# Designing a minibinder against a Paenibacillus HNH endonuclease motif protein

The target is an HNH endonuclease signature motif containing protein from Paenibacillus, possibly a single domain of it.

Target sequence: MTYFKYVDSLSGLVNYEPSSTTWKKVPNPTPWDSSKDRGAYITYYINTYGNPGWDWASYDIHHIKPREYGGGNEKSNLIPVPRSIHQQLITAWWNSYNKG

Starting minibinder: QEYVTAPLGRGARMLLLVRPRRARRRRRLIDAFFMYERGGEPYLRSVHVDARDAAPLRRLARELNAELGIEDVDIEPKVDEALRRAAR

Co-folded model of the target and the binder:
């Protein structure tokens, strides 16, 4: 299964796949509030990179290193991704990662 | 409903995928994605454009054309044609 490196044009961040090291799930993933933390991130994004003018309701804030594998909420680990790409390509790939 | 696919450059070194979003209100948005390889690795880059202003999509197409050495002299007309096909 191919992991496309999604590029966010404004921030320049790239959703790289894990390196050769196999990541393991962590017992206590970093919390993420889908309302408060998402809203704060969107405000940060616009203030930092400019308003991209898209419909944010169609975007997910994706953790490049997922929280369940120890990823944090630092800005370098967060990337806005269209929901269709997130669900169909990114999440689908991660669902197979833990199974081998 | 399906993506309109436009191969760019000789050998289709980059693909443009375009689909109108089901947007209402005052925004008529288009989902546009470039799929390409760099250093043998697959990349995906999206640009959401208003149907009335495709300049950001054409600009990104030109930038990727130059950056990746795709050498498609007709890249902007191909972007425009893909947008017209998606609008039908």
């Amino acid at each position: 299964m191919t992991y496309f490196k999604y590029v966010d044009s404004l921030s320049g961040l790239v959703n790289y796949e894990p390196s050769s090291t196999t990541w393991k799930k962590v017992p206590n993933p970093t919390p993420w509030d889908s309302s408060k933390d998402r809203g704060a991130y969107i405000t940060y994004y616009i203030n930092t990179y400019g308003n991209p003018g898209w419909d944010w309701a169609s975007y997910d804030i994706h953790h490049i290193k997922p929280r369940e594998y120890g990823g944090g909420n630092e800005k370098s680990n967060l990337i806005p991704v269209p929901r269709s790409i997130h669900q169909q390509l990114i999440t689908a790939w991660w669902n197979s990662y833990n199974k081998g | 409903q399906e993506y309109v696919t436009a191969p760019l450059g000789r050998g289709a070194r980059m693909l443009l995928l375009v689909r109108p979003r089901r947007a209402r209100r005052r925004r008529r948005l288009i989902d546009a994605f470039f799929m390409y390889e760099r250093g043998g690795e697959p990349y995906l880059r999206s640009v959401h454009v208003d149907a009335r202003d495709a300049a950001p999509l054409r600009r990104l197409a030109r930038e990727l054309n130059a950056e990746l050495g795709i050498e498609d002299v007709d890249i902007e007309p191909k972007v425009d044609e893909a947008l017209r096909r998606a609008a039908r």

All structures and binding effects described here are computed, and none has been measured.

## Around the target's S84 and I85

The first trial, F33L, leaves predicted binding about the same. Binder F33, on strand 3, rests against I85 in a target helix, and leucine keeps that contact. Either hydrophobic side chain seems able to cover the spot, aromatic or not. The template, meaning the best design so far and the base for each new trial, remains the starting sequence.

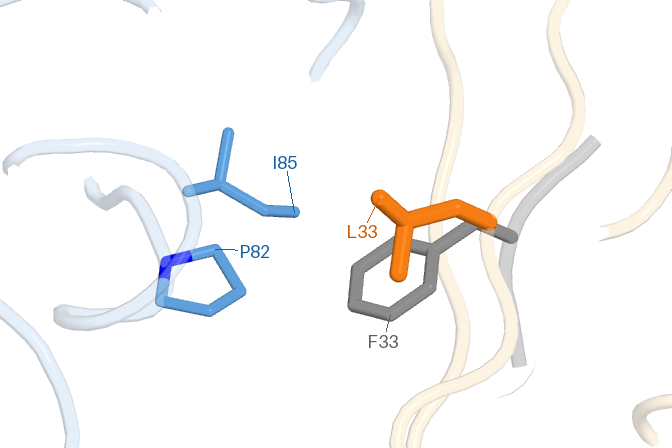
F33L beside target P82 and I85, with the old side chain in gray, the new one in orange and target residues in blue. The close-ups each come from a single predicted structure, whose polar contacts are dashed; a bond that most other predictions lack is treated as absent in the text.

Y3F, in a binder loop, also makes no real difference by the model. The tyrosine only grazes target S84, and phenylalanine has no lasting contact with the target, so the hydroxyl probably contributes little. Elsewhere binder R19 picks up a hydrogen bond to target S58, with no evident benefit. The template keeps Y3.

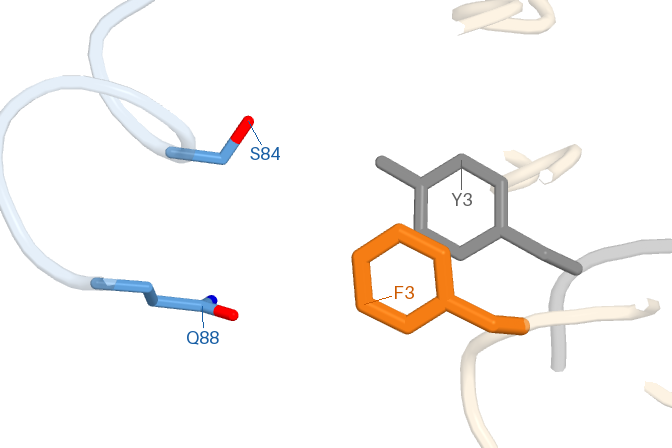
Binder Y3F with target S84 and Q88.

## Binder strand 4 and the target's K5–V7 strand

P42M/L44M/H48F is predicted to bind worse. All three positions lie on binder strand 4, which pairs backbone to backbone with target K5 and V7. The methionines preserve that pairing and the old side-chain contacts, and M44 also reaches target L89. H48, however, lies against target W54, Y59 and P82 and hydrogen-bonds to Y59, whereas F48 retains only W54. That is a plausible cost, though the swaps can't be separated here. None is kept.

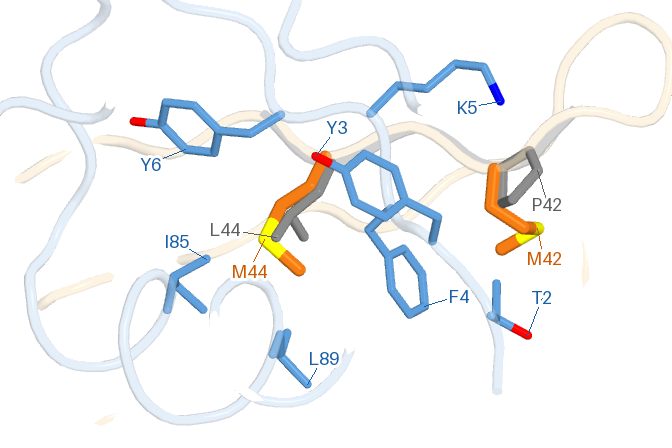
L44M and P42M with target T2, F4, K5, Y6, I85 and L89.

E41K/P42L/R45I gives a large predicted loss and is dropped. The model can't place this binder with confidence, so only the old contacts offer clues. Binder E41 forms a salt bridge with target K5, which lysine would turn into a repulsion, even while easing the like-charge pairing with target E17. Binder P42 sits against target T2 and F4, and binder R45 lies over target V7 and hydrogen-bonds to S9, a bond the isoleucine side chain can't make. Any of these could matter.

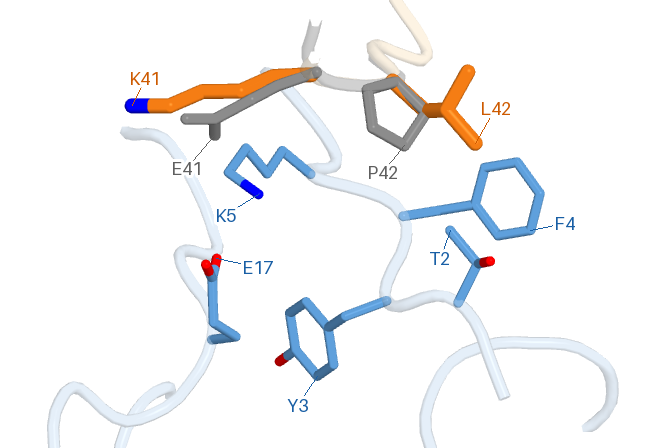
P42L and E41K near target T2, F4, K5 and E17.

With E41D/P42Q/S46E, the binder is much less likely to bind, by the model, and again has no reliable placement. Aspartate keeps the charge at 41 but has less reach toward target K5. Glutamine puts a flexible polar group where proline meets target F4, and glutamate replaces a small serine that touches and hydrogen-bonds to target Y6. This trial can't apportion the damage, and the template is unchanged.

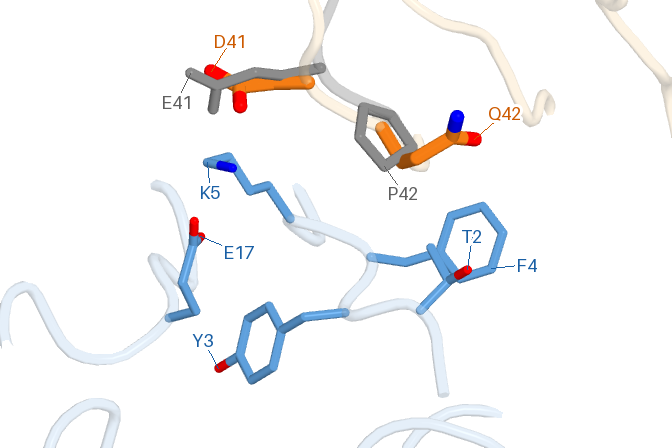
P42Q and E41D near target T2, F4, K5 and E17.

H48V on its own is predicted to bind about as well as the template, which keeps its histidine. Valine gives up target W54 but touches S58, stays against Y59 and P82, and hydrogen-bonds to Y59 through its backbone. The imidazole ring therefore looks dispensable, provided the replacement finds comparable contacts.

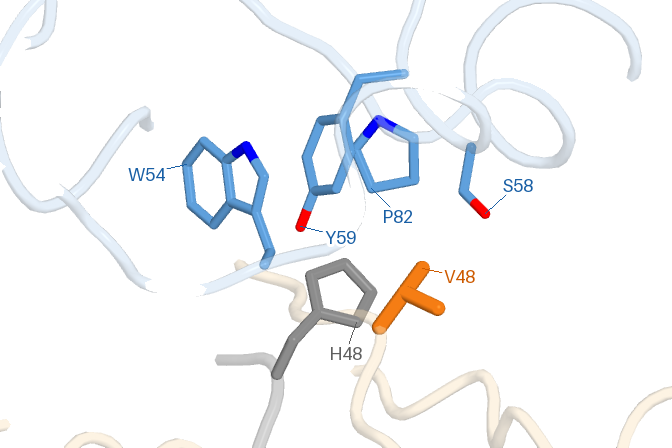
H48V among target W54, S58, Y59 and P82.

L44V brings a predicted gain and becomes the template. Binder L44 pairs with the backbone of target K5 and V7 while its side chain nestles among F4, Y6 and I85. Valine keeps all of this and adds target L89. The extra contact may not be the whole reason, since M44 made it too in a losing combination. Valine is compact, hydrophobic and β-branched, so it may both favor the strand conformation and let the surfaces fit more closely.

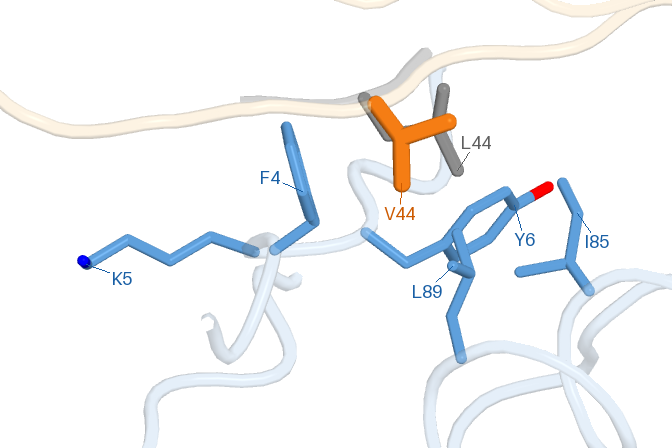
L44V with target F4, K5, Y6, I85 and L89.

Next door, Y43T is predicted to bind far worse and is discarded. Binder Y43 points to the other face of the paired strands, covering target K5 and V7, and with threonine the model finds no dependable binding arrangement. Threonine suits strands well, so the likely problem is the missing ring, whose broad surface can cover both the valine and the aliphatic part of the lysine.

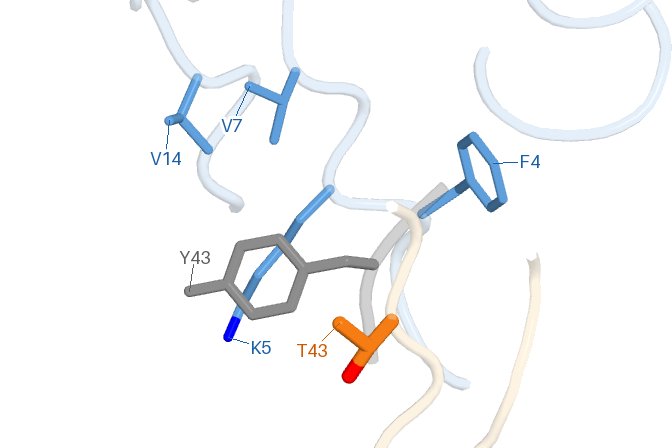
Y43T with target F4, K5, V7 and V14.

S46E, now tried alone, produces a large predicted loss. In this template the serine makes only light contact with target Y6, P82 and I85. Glutamate presses against P82, and binder H48 regains a hydrogen bond to target Y59, so lost contacts don't explain the result. More likely, a long charged side chain is costly in this close, mostly nonpolar spot. The swap could also account for the E41D/P42Q/S46E result, without clearing its companions. S46 stays.

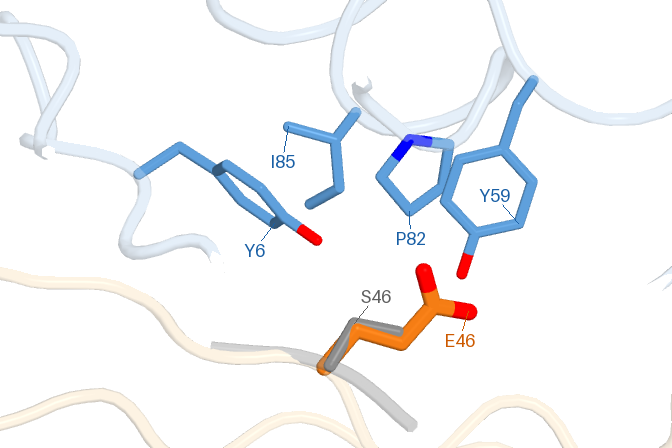
S46E among target Y6, Y59, P82 and I85.

Q1K/E41D/V44F is far less likely to bind, by the model, which settles on no convincing complex. Binder Q1 is a loop residue with no regular target contact, making it the weakest suspect. Aspartate again shortens the partner of target K5, and phenylalanine puts a bulky ring where valine fits among target F4, Y6, I85 and L89. Crowding is plausible but isn't isolated here, and all three swaps are dropped.

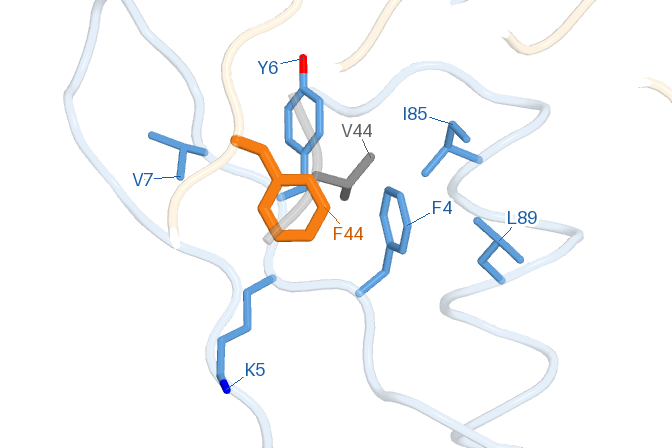
V44F with target F4, K5, Y6, V7, I85 and L89.

The single swap V44Y also gives a large predicted loss, again without a trustworthy placement. One aromatic residue at this position is thus enough, which strengthens the suspicion against F44. Because position 44 makes backbone hydrogen bonds to target K5 and V7, an oversized side chain may push the strands apart and sacrifice the pairing along with the hydrophobic fit. The template keeps V44.

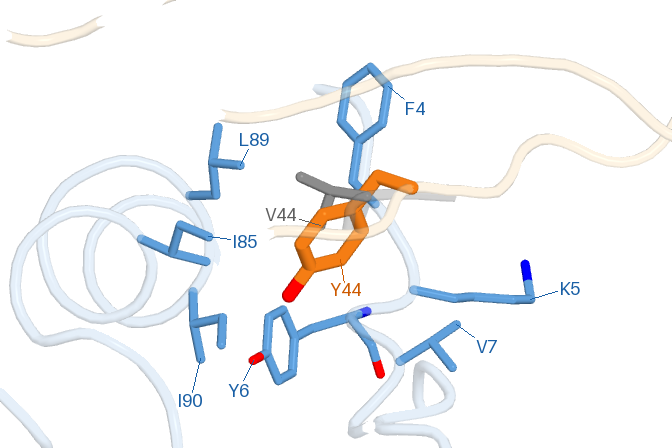
V44Y, with the variant laid onto the earlier design's pose, beside target F4, Y6, I85, L89 and I90.

## The flanks: target F4, L89 and the G53–S58 loop

M35F/P42E/H48N is predicted to bind worse and isn't carried forward. On binder strand 3, F35 meets target F4 and L89 just as methionine does. E42 retains proline's contacts with target T2, F4 and K5, but brings a charge next to the F4 ring. Binder H48, which here rests on target W54 and D55, becomes an asparagine that only brushes W54 and Y59. The changes at 42 and 48 both offer possible explanations.

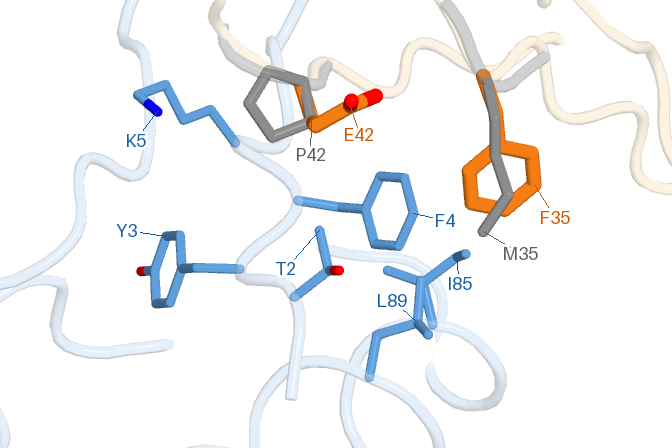
P42E and M35F with target T2, F4, K5, I85 and L89.

For R19A, on binder strand 2, the result is a predicted loss. The arginine only skims target Q88, and alanine makes no consistent contact. Elsewhere binder V44 loses touch with target F4, while binder R26 gains target D55 and binder H48 hydrogen-bonds to target Y59. These shifts suggest a slight reseating of the binder, but they don't clearly explain the outcome. R19 is retained.

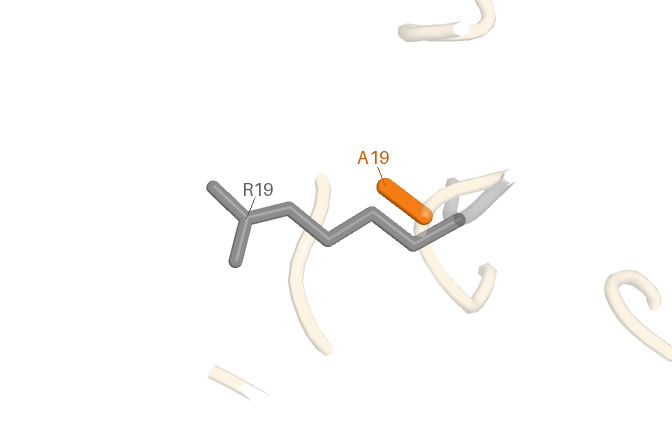
R19A, with the old binder laid onto the new pose and no target residue close enough to be drawn.

M35F by itself is more likely to bind, by the model, and joins V44 in the template. Its partners are still target F4 and L89, but a broad, rigid ring probably covers them better than flexible methionine. New contacts appear elsewhere too: binder R21 forms a salt bridge with target D55, binder F33 reaches target P82, and binder Y43 reaches target V14. The earlier loss with M35F/P42E/H48N now points to P42E, H48N or both.

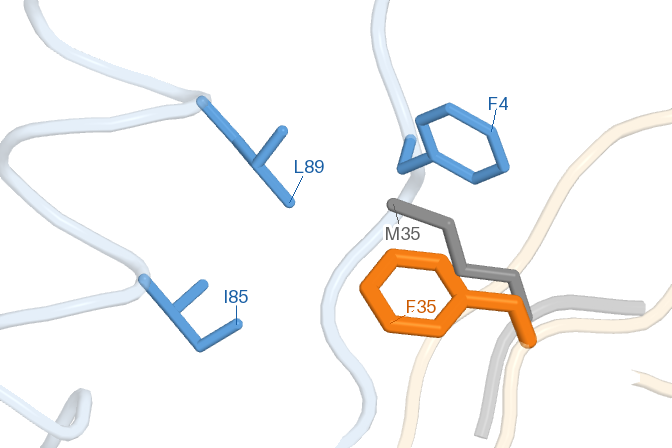
M35F against target F4, I85 and L89.

R26G/H48Q/I70L yields a predicted gain, and all three swaps enter the template. Binder positions 26 (strand 3) and 70 (a loop) have no persistent target contact before or after. Q48 stays against target W54 and trades histidine's contact and hydrogen bond with Y59 for hydrogen bonds to S58 and the backbone of D55. A long, neutral amide suits such a polar loop.

Nearby, binder A23 settles on target D55 and binder R27 hydrogen-bonds to the backbone of target G53, while the bond from binder R21 to target S58 and the contact of binder Y43 with target V14 disappear. Q48 is the most visible change, but G26 could be reshaping this region, so credit belongs to the set.

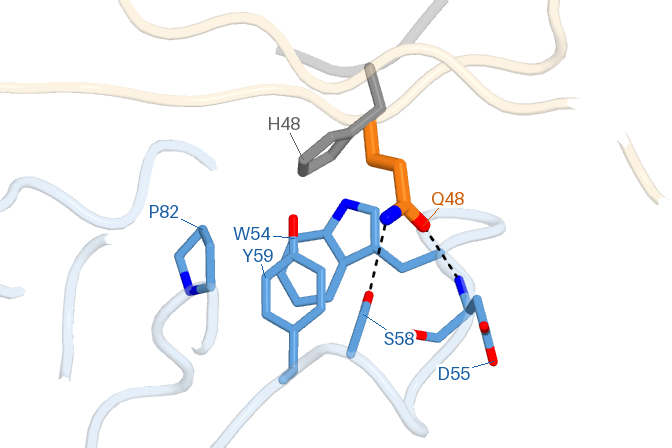
H48Q with target W54, D55, S58, Y59 and P82.

F35V/R45L/I75A is less likely to bind, by the model, and is set aside. Binder V35 hardly reaches target F4 and loses L89, which fits the idea that this position needs bulk. Binder L45 still covers target V7 and touches S9, but lacks arginine's hydrogen bond to S9. Position 75, in binder helix 2, doesn't engage the target, though alanine could loosen the binder's own fold. A new contact between binder Q48 and target Y59 doesn't make up for the combined changes.

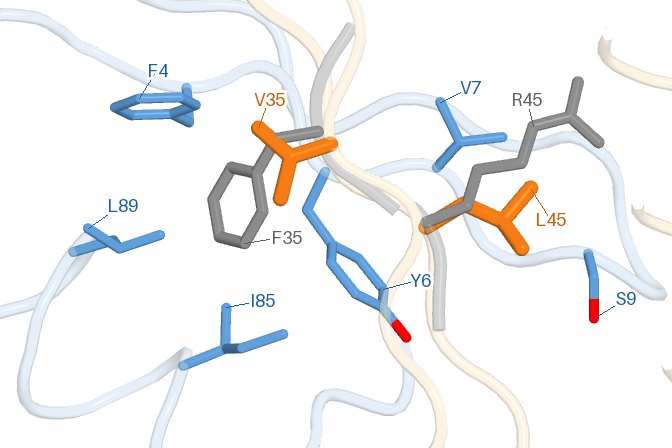
R45L and F35V with target F4, Y6, V7, S9, I85 and L89.

A23S, on binder strand 2, has essentially no effect on predicted binding. Serine leans on target D55 as alanine does, and its hydroxyl makes no new hydrogen bond with the target. Either small residue appears to fit, and the template keeps A23.

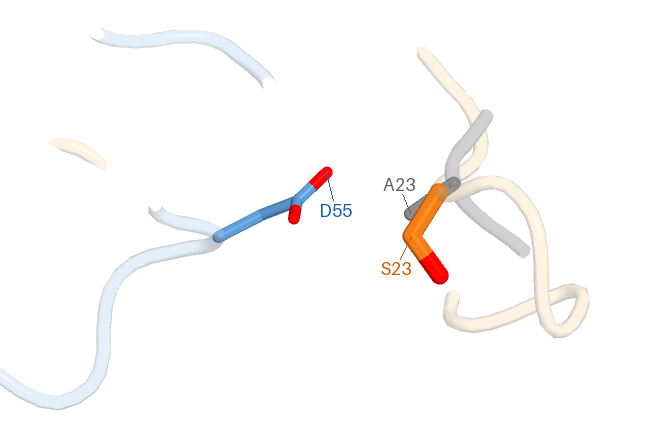
A23S beside target D55.

R19M/Y43F/V44T is predicted to bind far worse, and it docks differently. Binder M19 lies against target S84, I85 and Q88, where arginine only grazed S84. Meanwhile binder F43 loses target K5 and scarcely meets V7. Binder T44 touches target Y6 and V7 but leaves F4, and a hydrogen bond to the V7 backbone is all that replaces the strand pairing with K5 and V7. Threonine has valine's shape, so its polarity may be at fault, but the missing tyrosine hydroxyl or the new methionine could equally drive the shift. None is kept.

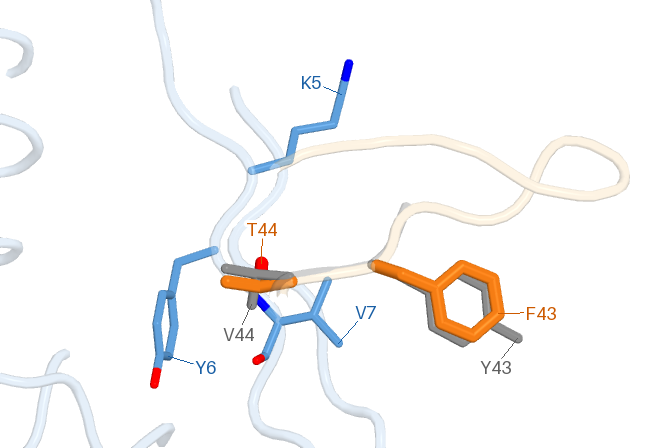
V44T and Y43F, with the old binder laid onto the new pose, near target K5, Y6 and V7.

## What the target wants from a binder

The best design overall carries R26G/M35F/L44V/H48Q/I70L. It is predicted to bind far better than the start, with a confidently modelled interface.

Final sequence: QEYVTAPLGRGARMLLLVRPRRARRGRRLIDAFFFYERGGEPYVRSVQVDARDAAPLRRLARELNAELGLEDVDIEPKVDEALRRAAR

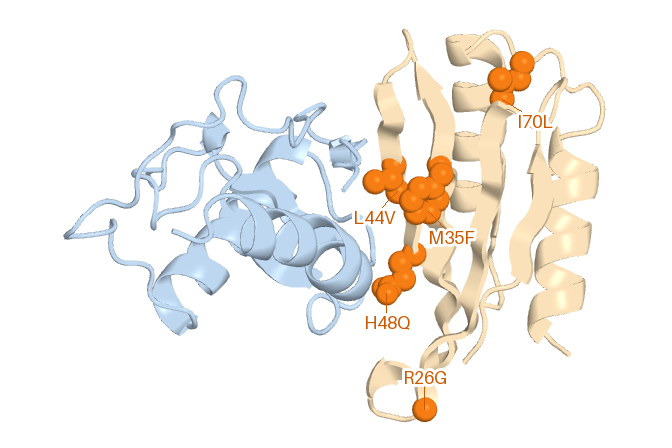
The whole final complex, with the target in pale blue, the binder in pale orange and side chains that differ from the start as orange spheres.

The predictions favor a binder strand that pairs with target K5 and V7 through the backbone of positions 42 and 44. Position 44 does best with a compact hydrophobe, valine, against target F4 and Y6. Position 43 favors tyrosine over target K5 and V7, and position 46 a small residue such as serine beside target Y6. E41, P42 and R45 are sensible to retain for their contacts with target K5, F4 and S9 respectively, although they were only ever replaced in combinations.

On the flanks, the model prefers phenylalanine at 35 to cover target F4 and L89, and accepts phenylalanine or leucine at 33 against target I85. Position 48 is more tolerant: histidine and valine fare alike, and glutamine, hydrogen-bonded to the target's D55–S58 stretch, belongs to an improving set. Alanine or serine serves at 23, and arginine is preferred to alanine at 19 for reasons that remain unclear.

The swaps the predictions most clearly disfavor are tyrosine at 44, threonine at 43 and glutamate at 46. Phenylalanine or threonine at 44 and valine at 35 are also suspect, on the weaker evidence of combined swaps. Added bulk is favored at 35, beside the paired strands, while the pairing itself appears to need a close, uncrowded fit.